Designing an antibody against a cyanobacterial DUF433 protein

The target, a DUF433 domain-containing protein from Cyanophyceae: MNAKLVESLVQAIESLPPEDYALFQEQLATRSVQKTPGVCGGHARIRSTRIPIWTLISLQHQGADDNELLHNFPGLTPSDLTVARAYYASHAEEIDSAIADIHDSEVPGEEEKTSQILTITQN

The starting antibody Fv, with heavy and light chains each numbered sequentially: VH: QVQLVQSGAEVKKPGASVKVSCETSGYTLDNIAISWVRQAPGHGLEWMGWILMEFGYKNYAQKLQGRVTMTTDTSTSTAYMELRSLRSDDTAVYYCARAGMVNRAPYYWGQGTLVTVSS VL: DIQMTQSPSSVSASVGDRVTITCRASQGISNKLAWFQHKPGKAPKLLIYAADKLFSGVPSRFSGSGSGTDFTLTISSLQPEDFATYYCQQSYSRDSTFGQGTRLEIK

Predicted complex (target, then binder):
Amino acid sequence: MNAKLVESLVQAIESLPPEDYALFQEQLATRSVQKTPGVCGGHARIRSTRIPIWTLISLQHQGADDNELLHNFPGLTPSDLTVARAYYASHAEEIDSAIADIHDSEVPGEEEKTSQILTITQN
Amino acid sequence: QVQLVQSGAEVKKPGASVKVSCETSGYTLDNIAISWVRQAPGHGLEWMGWILMEFGYKNYAQKLQGRVTMTTDTSTSTAYMELRSLRSDDTAVYYCARAGMVNRAPYYWGQGTLVTVSS
Amino acid sequence: DIQMTQSPSSVSASVGDRVTITCRASQGISNKLAWFQHKPGKAPKLLIYAADKLFSGVPSRFSGSGSGTDFTLTISSLQPEDFATYYCQQSYSRDSTFGQGTRLEIK
């Protein structure tokens, strides 16, 4: 533990003017959760990883505890799980919709069923 | 069509280990889970565990904890199940099956691998 | 650990009969229930997922219903190829479990 480094960082952050402190918080949040077109289907993900927040939330809903998540996702930290839960608390509709969409698309041939329906109607 | 192809039948002695492979034919491993299910002669289906192909997230049936290891090799799209310290009541047909991460009902099944444990 | 209890253990029926098989969970599992058909020498086959959704390619004579703890698989008009063992499975909890099976035999 580098307590002297941590103390120095706290002092620096506390000295920020309100405008700069808000910017610091916004930049830190942006680094904690990212949405990038073409990465994880554009879904919110932990930092720059390929771990979607919906994945972590879905596993928690299925009974995974924090120790199981940390053990099974190398590089995942307790802070990441706190971020995921905080994000879910304020973006529940987004995350619940993502989980529902994945559930609906996981059944094999959902697009094939749609194509078969379209083919039939073209007759 | 997605196909799961398992390794061939095995005969083992008590105390040995067996490793069954399950190769999936798919374009991506996103959101793909492989469930492992076995059926001993005269018995019903028994869930053994589940592994996410992309992340290697795994969950084993409590009664098999300590004896089973499930792994993936994403470069070959292959899942593996290893059962150690084999006993005669581990004689069964072992299945792998593809499921979703959210919808965990296994919907495509491998052909099965007979593992016989006998002296 | 969620116990899944099927009833009946076996049933004899004739082609054309309506057959009902039930599955009871030891605690609520929402709609996280699937039904499978299993014939000797073949891999199990998914019939119903999410309690009441018909899997692709499964004949419409199969239907599922229920939520919570009590679930039913119905075959509205039994066909010769339907003689098999049927299993329910819950995927609500961390450890998934199967019912003990219901053997459907030709009368």

All structures and effects described here came from a computational model and remain plausible but untested predictions.

1. The first design, heavy F55Y with heavy K58T, was favored by the calculation and became the running best. In CDR-H2, Phe55 had rested against target Ile51 and Phe73. Tyrosine kept the Phe73 contact and added a hydrogen bond to the backbone of target Arg50, plausibly a good use of a hydroxyl beside a loop. Thr58 bonded to target Asn72 through its backbone, as lysine had, and heavy Tyr57 gained contact with target Leu69.

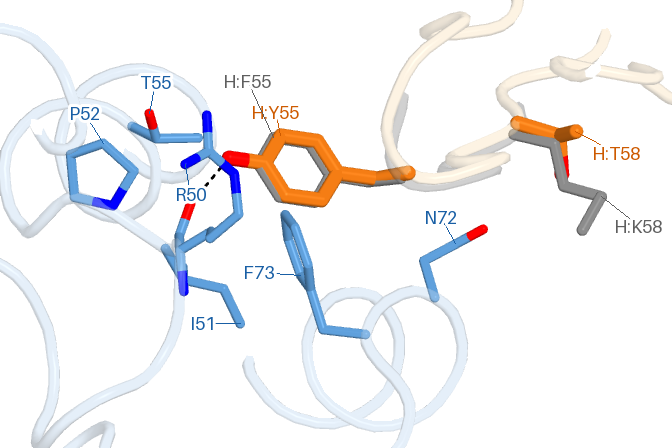
Heavy F55Y and K58T near target Arg50, Ile51, Asn72 and Phe73, with old side chains in gray, new ones in orange and target residues in blue. The close-ups each come from a single predicted structure, whose polar contacts are dashed; the text counts only contacts that most of the models share.

2. Heavy Y55I and light Y49A together were predicted to destabilize the complex severely. Isoleucine still touched target Phe73 but could not hydrogen bond to Arg50, while alanine at the light framework position gave up the contact with target Val107. The antibody shifted, and heavy Glu54 lost its salt bridge to target Arg50. Removing either tyrosine could have been responsible.

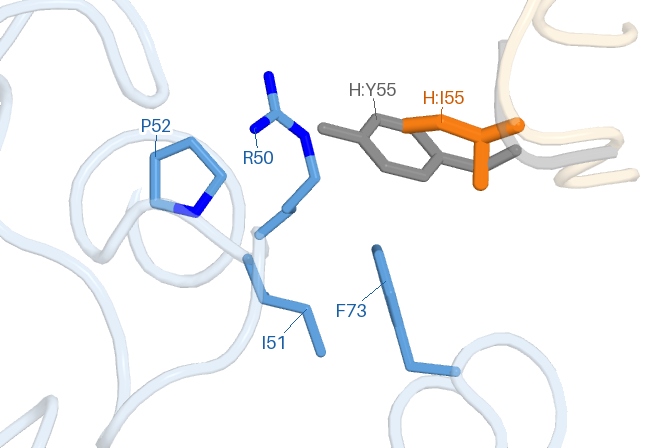
Heavy Y55I beside target Arg50, Ile51 and Phe73.

3. The calculation strongly disfavored heavy G100H with light A50T. Gly100, in CDR-H3, had only grazed target Glu106, whereas histidine pressed against target Ile102, His103 and Glu106. Light Thr50 lost alanine's faint contact with target His103. The pose moved, and the backbones of heavy Met101 and Val102 no longer bonded to Glu106, suggesting that the added bulk displaced the loop.

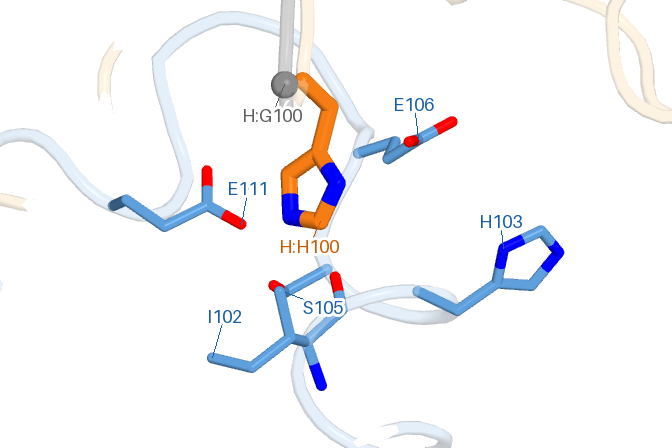
Heavy G100H near target Ile102, His103 and Glu106.

4. Heavy V102I and heavy A105L were predicted to stabilize the complex, and the running best took on both. Like valine, the new isoleucine lay against target Ile99, Ile102, His103 and Glu106, with a backbone bond to Glu106. Its extra carbon may have filled this partly hydrophobic helical surface better. Leu105 made no lasting contact, where alanine had brushed target Val107. Nearby, heavy Asn103 gained a side-chain hydrogen bond to Glu106 while easing away from target His103 and Val107.

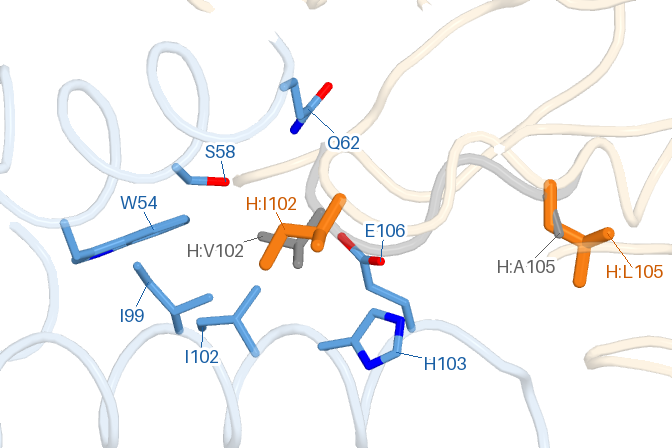
Heavy V102I and A105L, with target Trp54, Ile99, Ile102, His103 and Glu106.

5. Pairing heavy Y107I with light R94F gave a design that was heavily disfavored. Arg94, in CDR-L3, had formed a salt bridge with target Glu68 and a hydrogen bond to the backbone of target Gly63. Phenylalanine lay against target Leu59, Gln62 and Ala64 but could replace neither polar interaction. Heavy Ile107 hardly reached target Pro108, which the tyrosine ring had covered, and the bridge from heavy Glu54 to target Arg50 also disappeared.

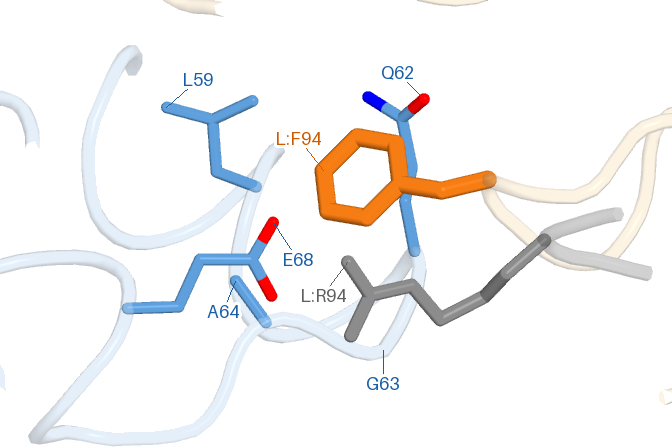
Light R94F among target Leu59, Gln62, Gly63, Ala64 and Glu68.

6. Heavy M101F with light S96L left predicted stability about the same, so neither was carried forward. Phenylalanine preserved methionine's contacts with target Trp54, Thr55 and Leu59, along with its backbone bonds to target Gln62 and Glu106, and also reached Ser58. This patch seemed to accept either large hydrophobic side chain. Light position 96 had no stable contact before or after.

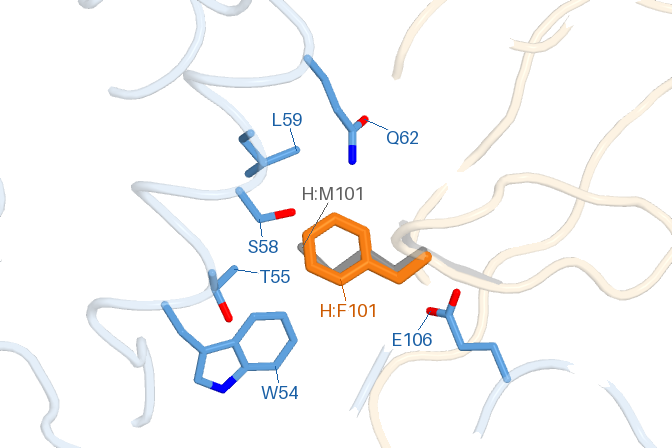
Heavy M101F against target Trp54, Thr55, Ser58 and Leu59.

7. A large destabilization was predicted for heavy Y55I combined with light R94Y. The model could not place this antibody reliably, so its new contacts were unknown. The substitutions removed the hydroxyl that had bonded to target Arg50 and the positive charge that had paired with target Glu68, and either loss may have mattered.

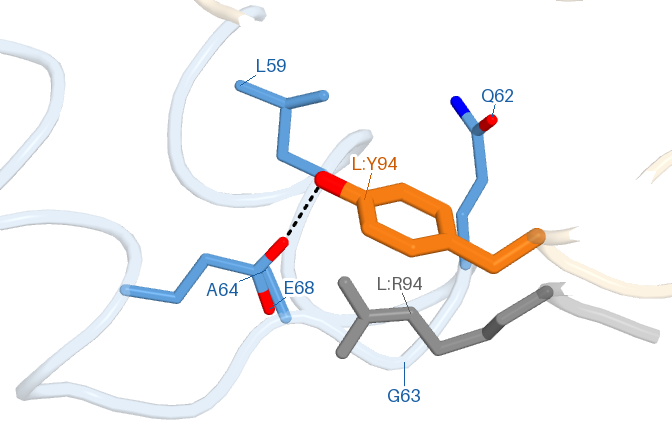
Light R94Y with target Gln62, Gly63 and Glu68.

8. Heavy Y55T and heavy Y57T were sharply disfavored by the calculation, again without a trustworthy pose. In the running best, Tyr57 spread across target Leu59, Glu68, Leu69, Asn72 and Phe73 and hydrogen bonded to Glu68, while Tyr55 linked Arg50 and Phe73. Threonine has a hydroxyl too, but it was probably too short to stand in for these rings.

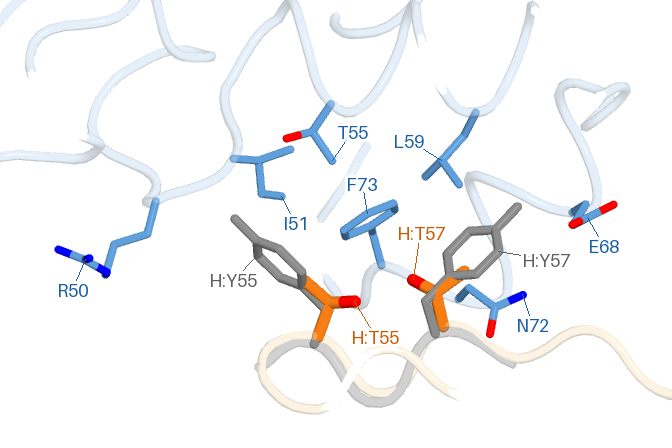
Heavy Y55T and Y57T, overlaid on the earlier design's pose, near target Arg50, Leu59, Glu68, Asn72 and Phe73.

9. With heavy Y57S and heavy Y107S, the complex was predicted to be far less stable. No dependable arrangement emerged. Serine would be expected to leave bare much of the surface these tyrosines had covered, around target Leu59 and Phe73 for the first and target Pro108 for the second.

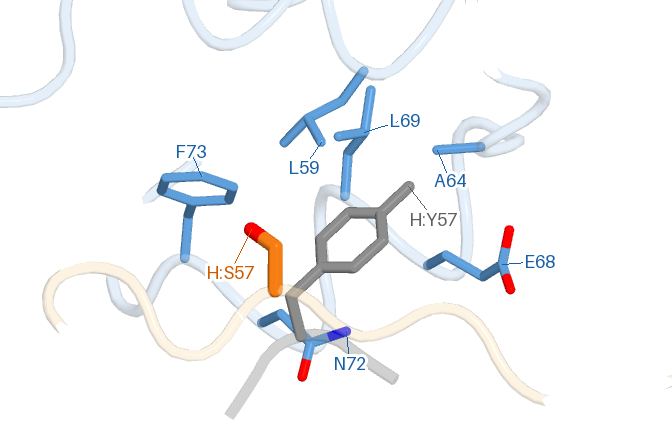
Heavy Y57S with target Leu59, Glu68, Leu69, Asn72 and Phe73.

10. Light L54S plus light R94L was also strongly disfavored. Position 54, in CDR-L2, had no persistent target contact in either form. Leu94 touched target Gln62 and Ala64 but lost arginine's bonds to Gly63 and Glu68, and the salt bridge between heavy Glu54 and target Arg50 broke again. Together with the phenylalanine and tyrosine designs, this suggested that hydrophobic bulk at light 94 was a poor trade for charge.

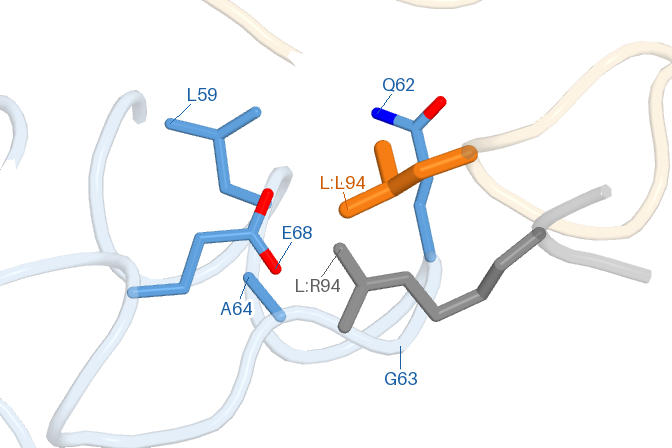
Light R94L near target Gln62, Gly63, Ala64 and Glu68.

11. The calculation favored heavy N103K with light S91Y, and this pair joined the running best. Asn103 had hydrogen bonded to target Glu106. Lysine kept the backbone bond to that residue, lay along target His103 and Val107, bonded to the His103 backbone and formed a salt bridge with target Glu110. A long, positive side chain plausibly suited this acidic stretch. Light position 91 stayed out of steady contact, though tyrosine could have helped indirectly. Light Arg94 lost its hydrogen bond to target Gly63.

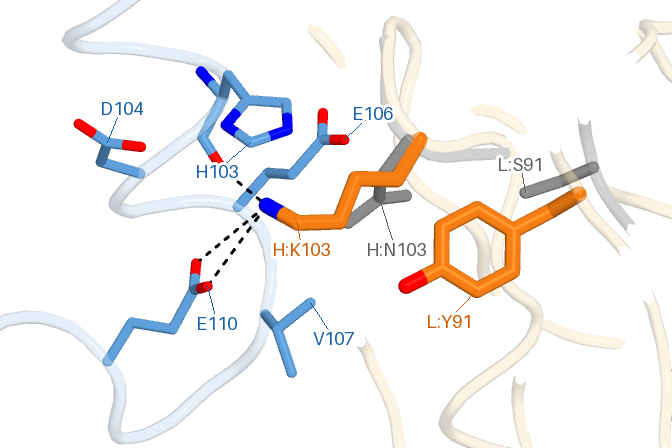
Heavy N103K and light S91Y, with target His103, Glu106, Val107 and Glu110.

12. Light K32L and light K53Q made no appreciable difference to the calculation and were not kept. Lys32, in CDR-L1, had only skimmed target His103, and leucine made no regular contact. Position 53 remained at the edge of target Lys113. Both lysines appeared too peripheral to matter much.

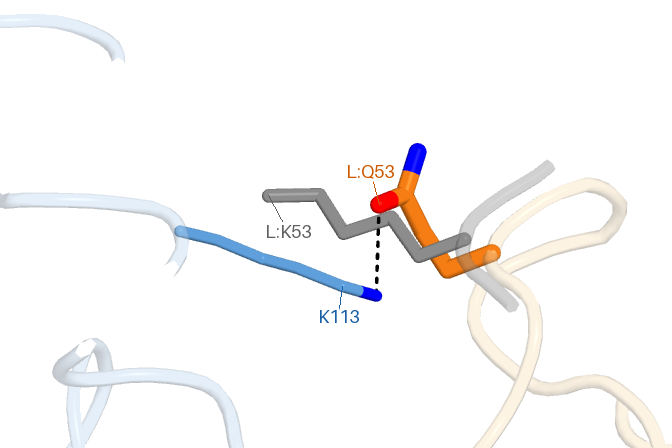
Light K53Q beside target Lys113.

13. Heavy Y57F together with heavy L105S was predicted to destabilize the complex greatly. Phenylalanine retained most of the ring contacts, trading target Leu69 for Ala64, but had no hydroxyl to bond to target Glu68. Ser105 gave up only a marginal contact with target Val107. The missing hydrogen bond was the more visible explanation, although leucine might also have been supporting the shape of CDR-H3.

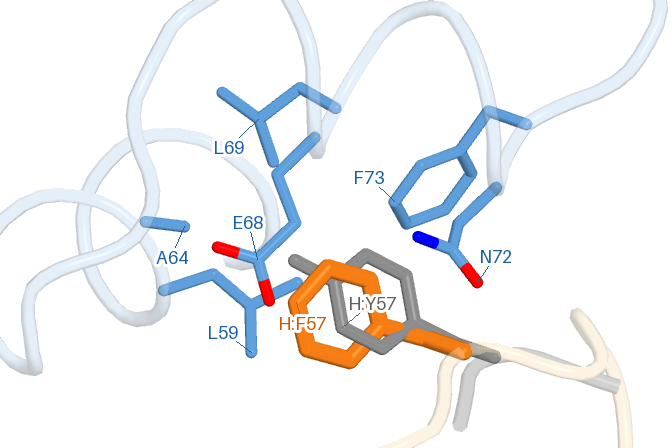
Heavy Y57F among target Leu59, Ala64, Glu68, Leu69, Asn72 and Phe73.

14. Heavy Y107M with light Y49A was disfavored by a wide margin. In the running best, heavy Tyr107 covered target Pro108 and bonded to the Glu106 backbone, while light Tyr49 lay against target Val107 and hydrogen bonded to Glu110. Methionine touched Glu106 and Val107 instead, and alanine scarcely reached Val107. The target's loop thus lost its ring contacts and hydrogen bonds from these tyrosines, a likely cause of the decline.

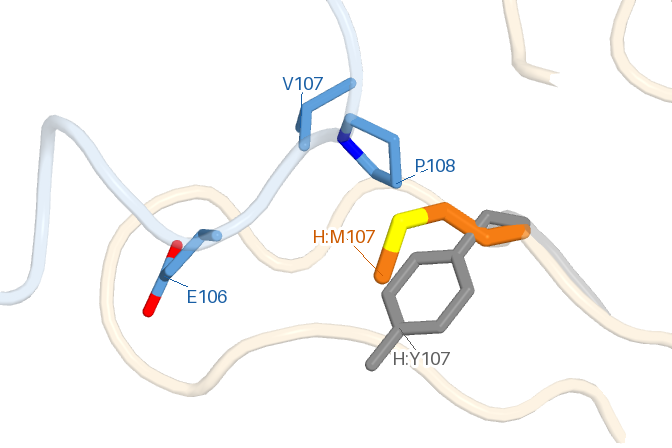
Heavy Y107M near target Glu106, Val107 and Pro108, with the earlier antibody overlaid on the new pose.

15. For heavy K103Y and heavy Y107M, the prediction was a major destabilization. The pose was too uncertain to show new contacts. Tyrosine at 103 could not have reproduced lysine's salt bridge with target Glu110, and methionine again removed the ring from target Pro108, so the design probably weakened its hold on that loop from both sides.

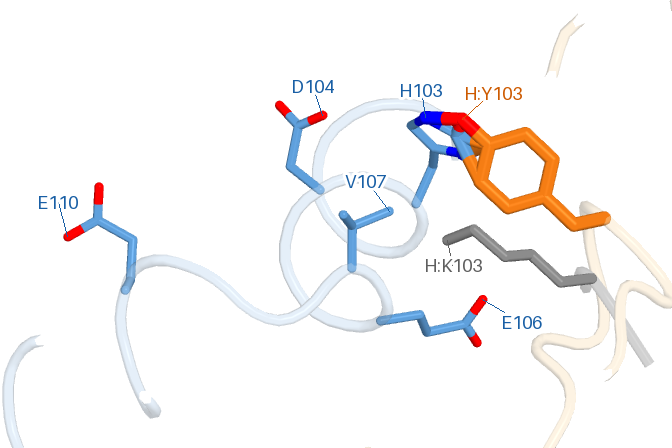
Heavy K103Y with target His103, Glu106, Val107 and Glu110.

16. Heavy T58E and heavy N59R were disfavored, though less severely. Glu58 kept the backbone bond to target Asn72, and Arg59 turned asparagine's hydrogen bond with target Glu68 into a salt bridge. The contacts did not explain the decline, a reminder that an added salt bridge need not improve a design.

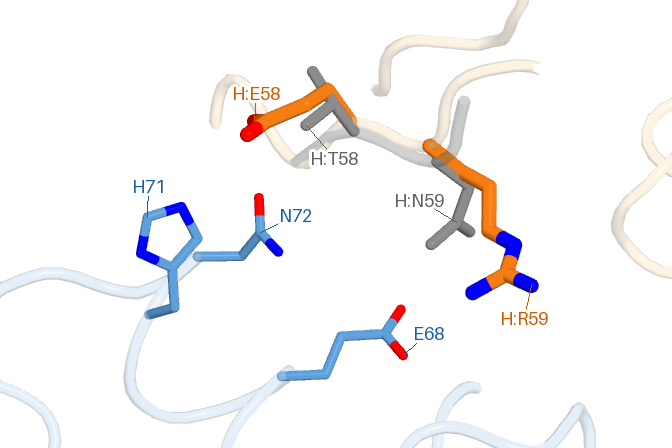
Heavy T58E and N59R near target Glu68, His71 and Asn72.

The best design overall was design 11, which carried heavy F55Y, K58T, V102I, N103K and A105L, plus light S91Y. The calculation favored it greatly over the start and was confident about its interface.

Its sequence: VH: QVQLVQSGAEVKKPGASVKVSCETSGYTLDNIAISWVRQAPGHGLEWMGWILMEYGYTNYAQKLQGRVTMTTDTSTSTAYMELRSLRSDDTAVYYCARAGMIKRLPYYWGQGTLVTVSS VL: DIQMTQSPSSVSASVGDRVTITCRASQGISNKLAWFQHKPGKAPKLLIYAADKLFSGVPSRFSGSGSGTDFTLTISSLQPEDFATYYCQQYYSRDSTFGQGTRLEIK

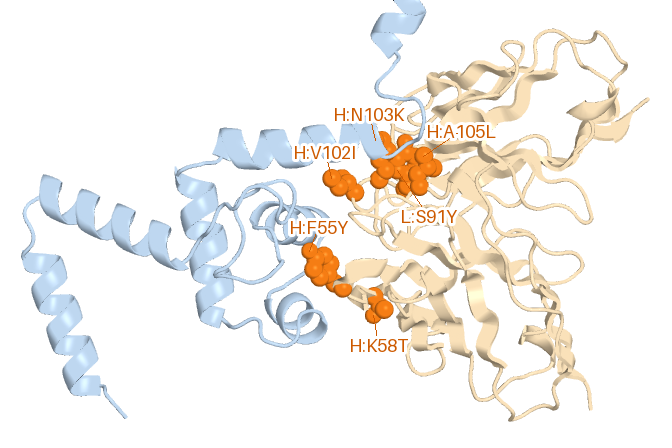
The whole final complex, with the target in pale blue, the antibody in pale orange and side chains that differ from the start as orange spheres.

Because substitutions came in pairs, the role of each position remained an inference. In CDR-H2, the predictions favored tyrosines that supplied both a ring and a hydroxyl: heavy Tyr55 at target Arg50 and Phe73, and heavy Tyr57 at target Leu59, Glu68 and Phe73. In CDR-H3, they favored a small residue at heavy 100, methionine or phenylalanine at 101 against target Trp54 and Leu59, and isoleucine at 102 against target Ile99 and Ile102, with the loop's backbone bonded to target Glu106.

The favored designs also matched charges, with light Arg94 at target Glu68, heavy Lys103 at target Glu110 and heavy Glu54 at target Arg50. Heavy Tyr107 and light Tyr49 held the target loop around Val107 and Pro108. The predictions argued against shrinking the interface tyrosines or removing their hydroxyls, replacing light Arg94 or heavy Lys103 with uncharged bulk, and crowding heavy position 100.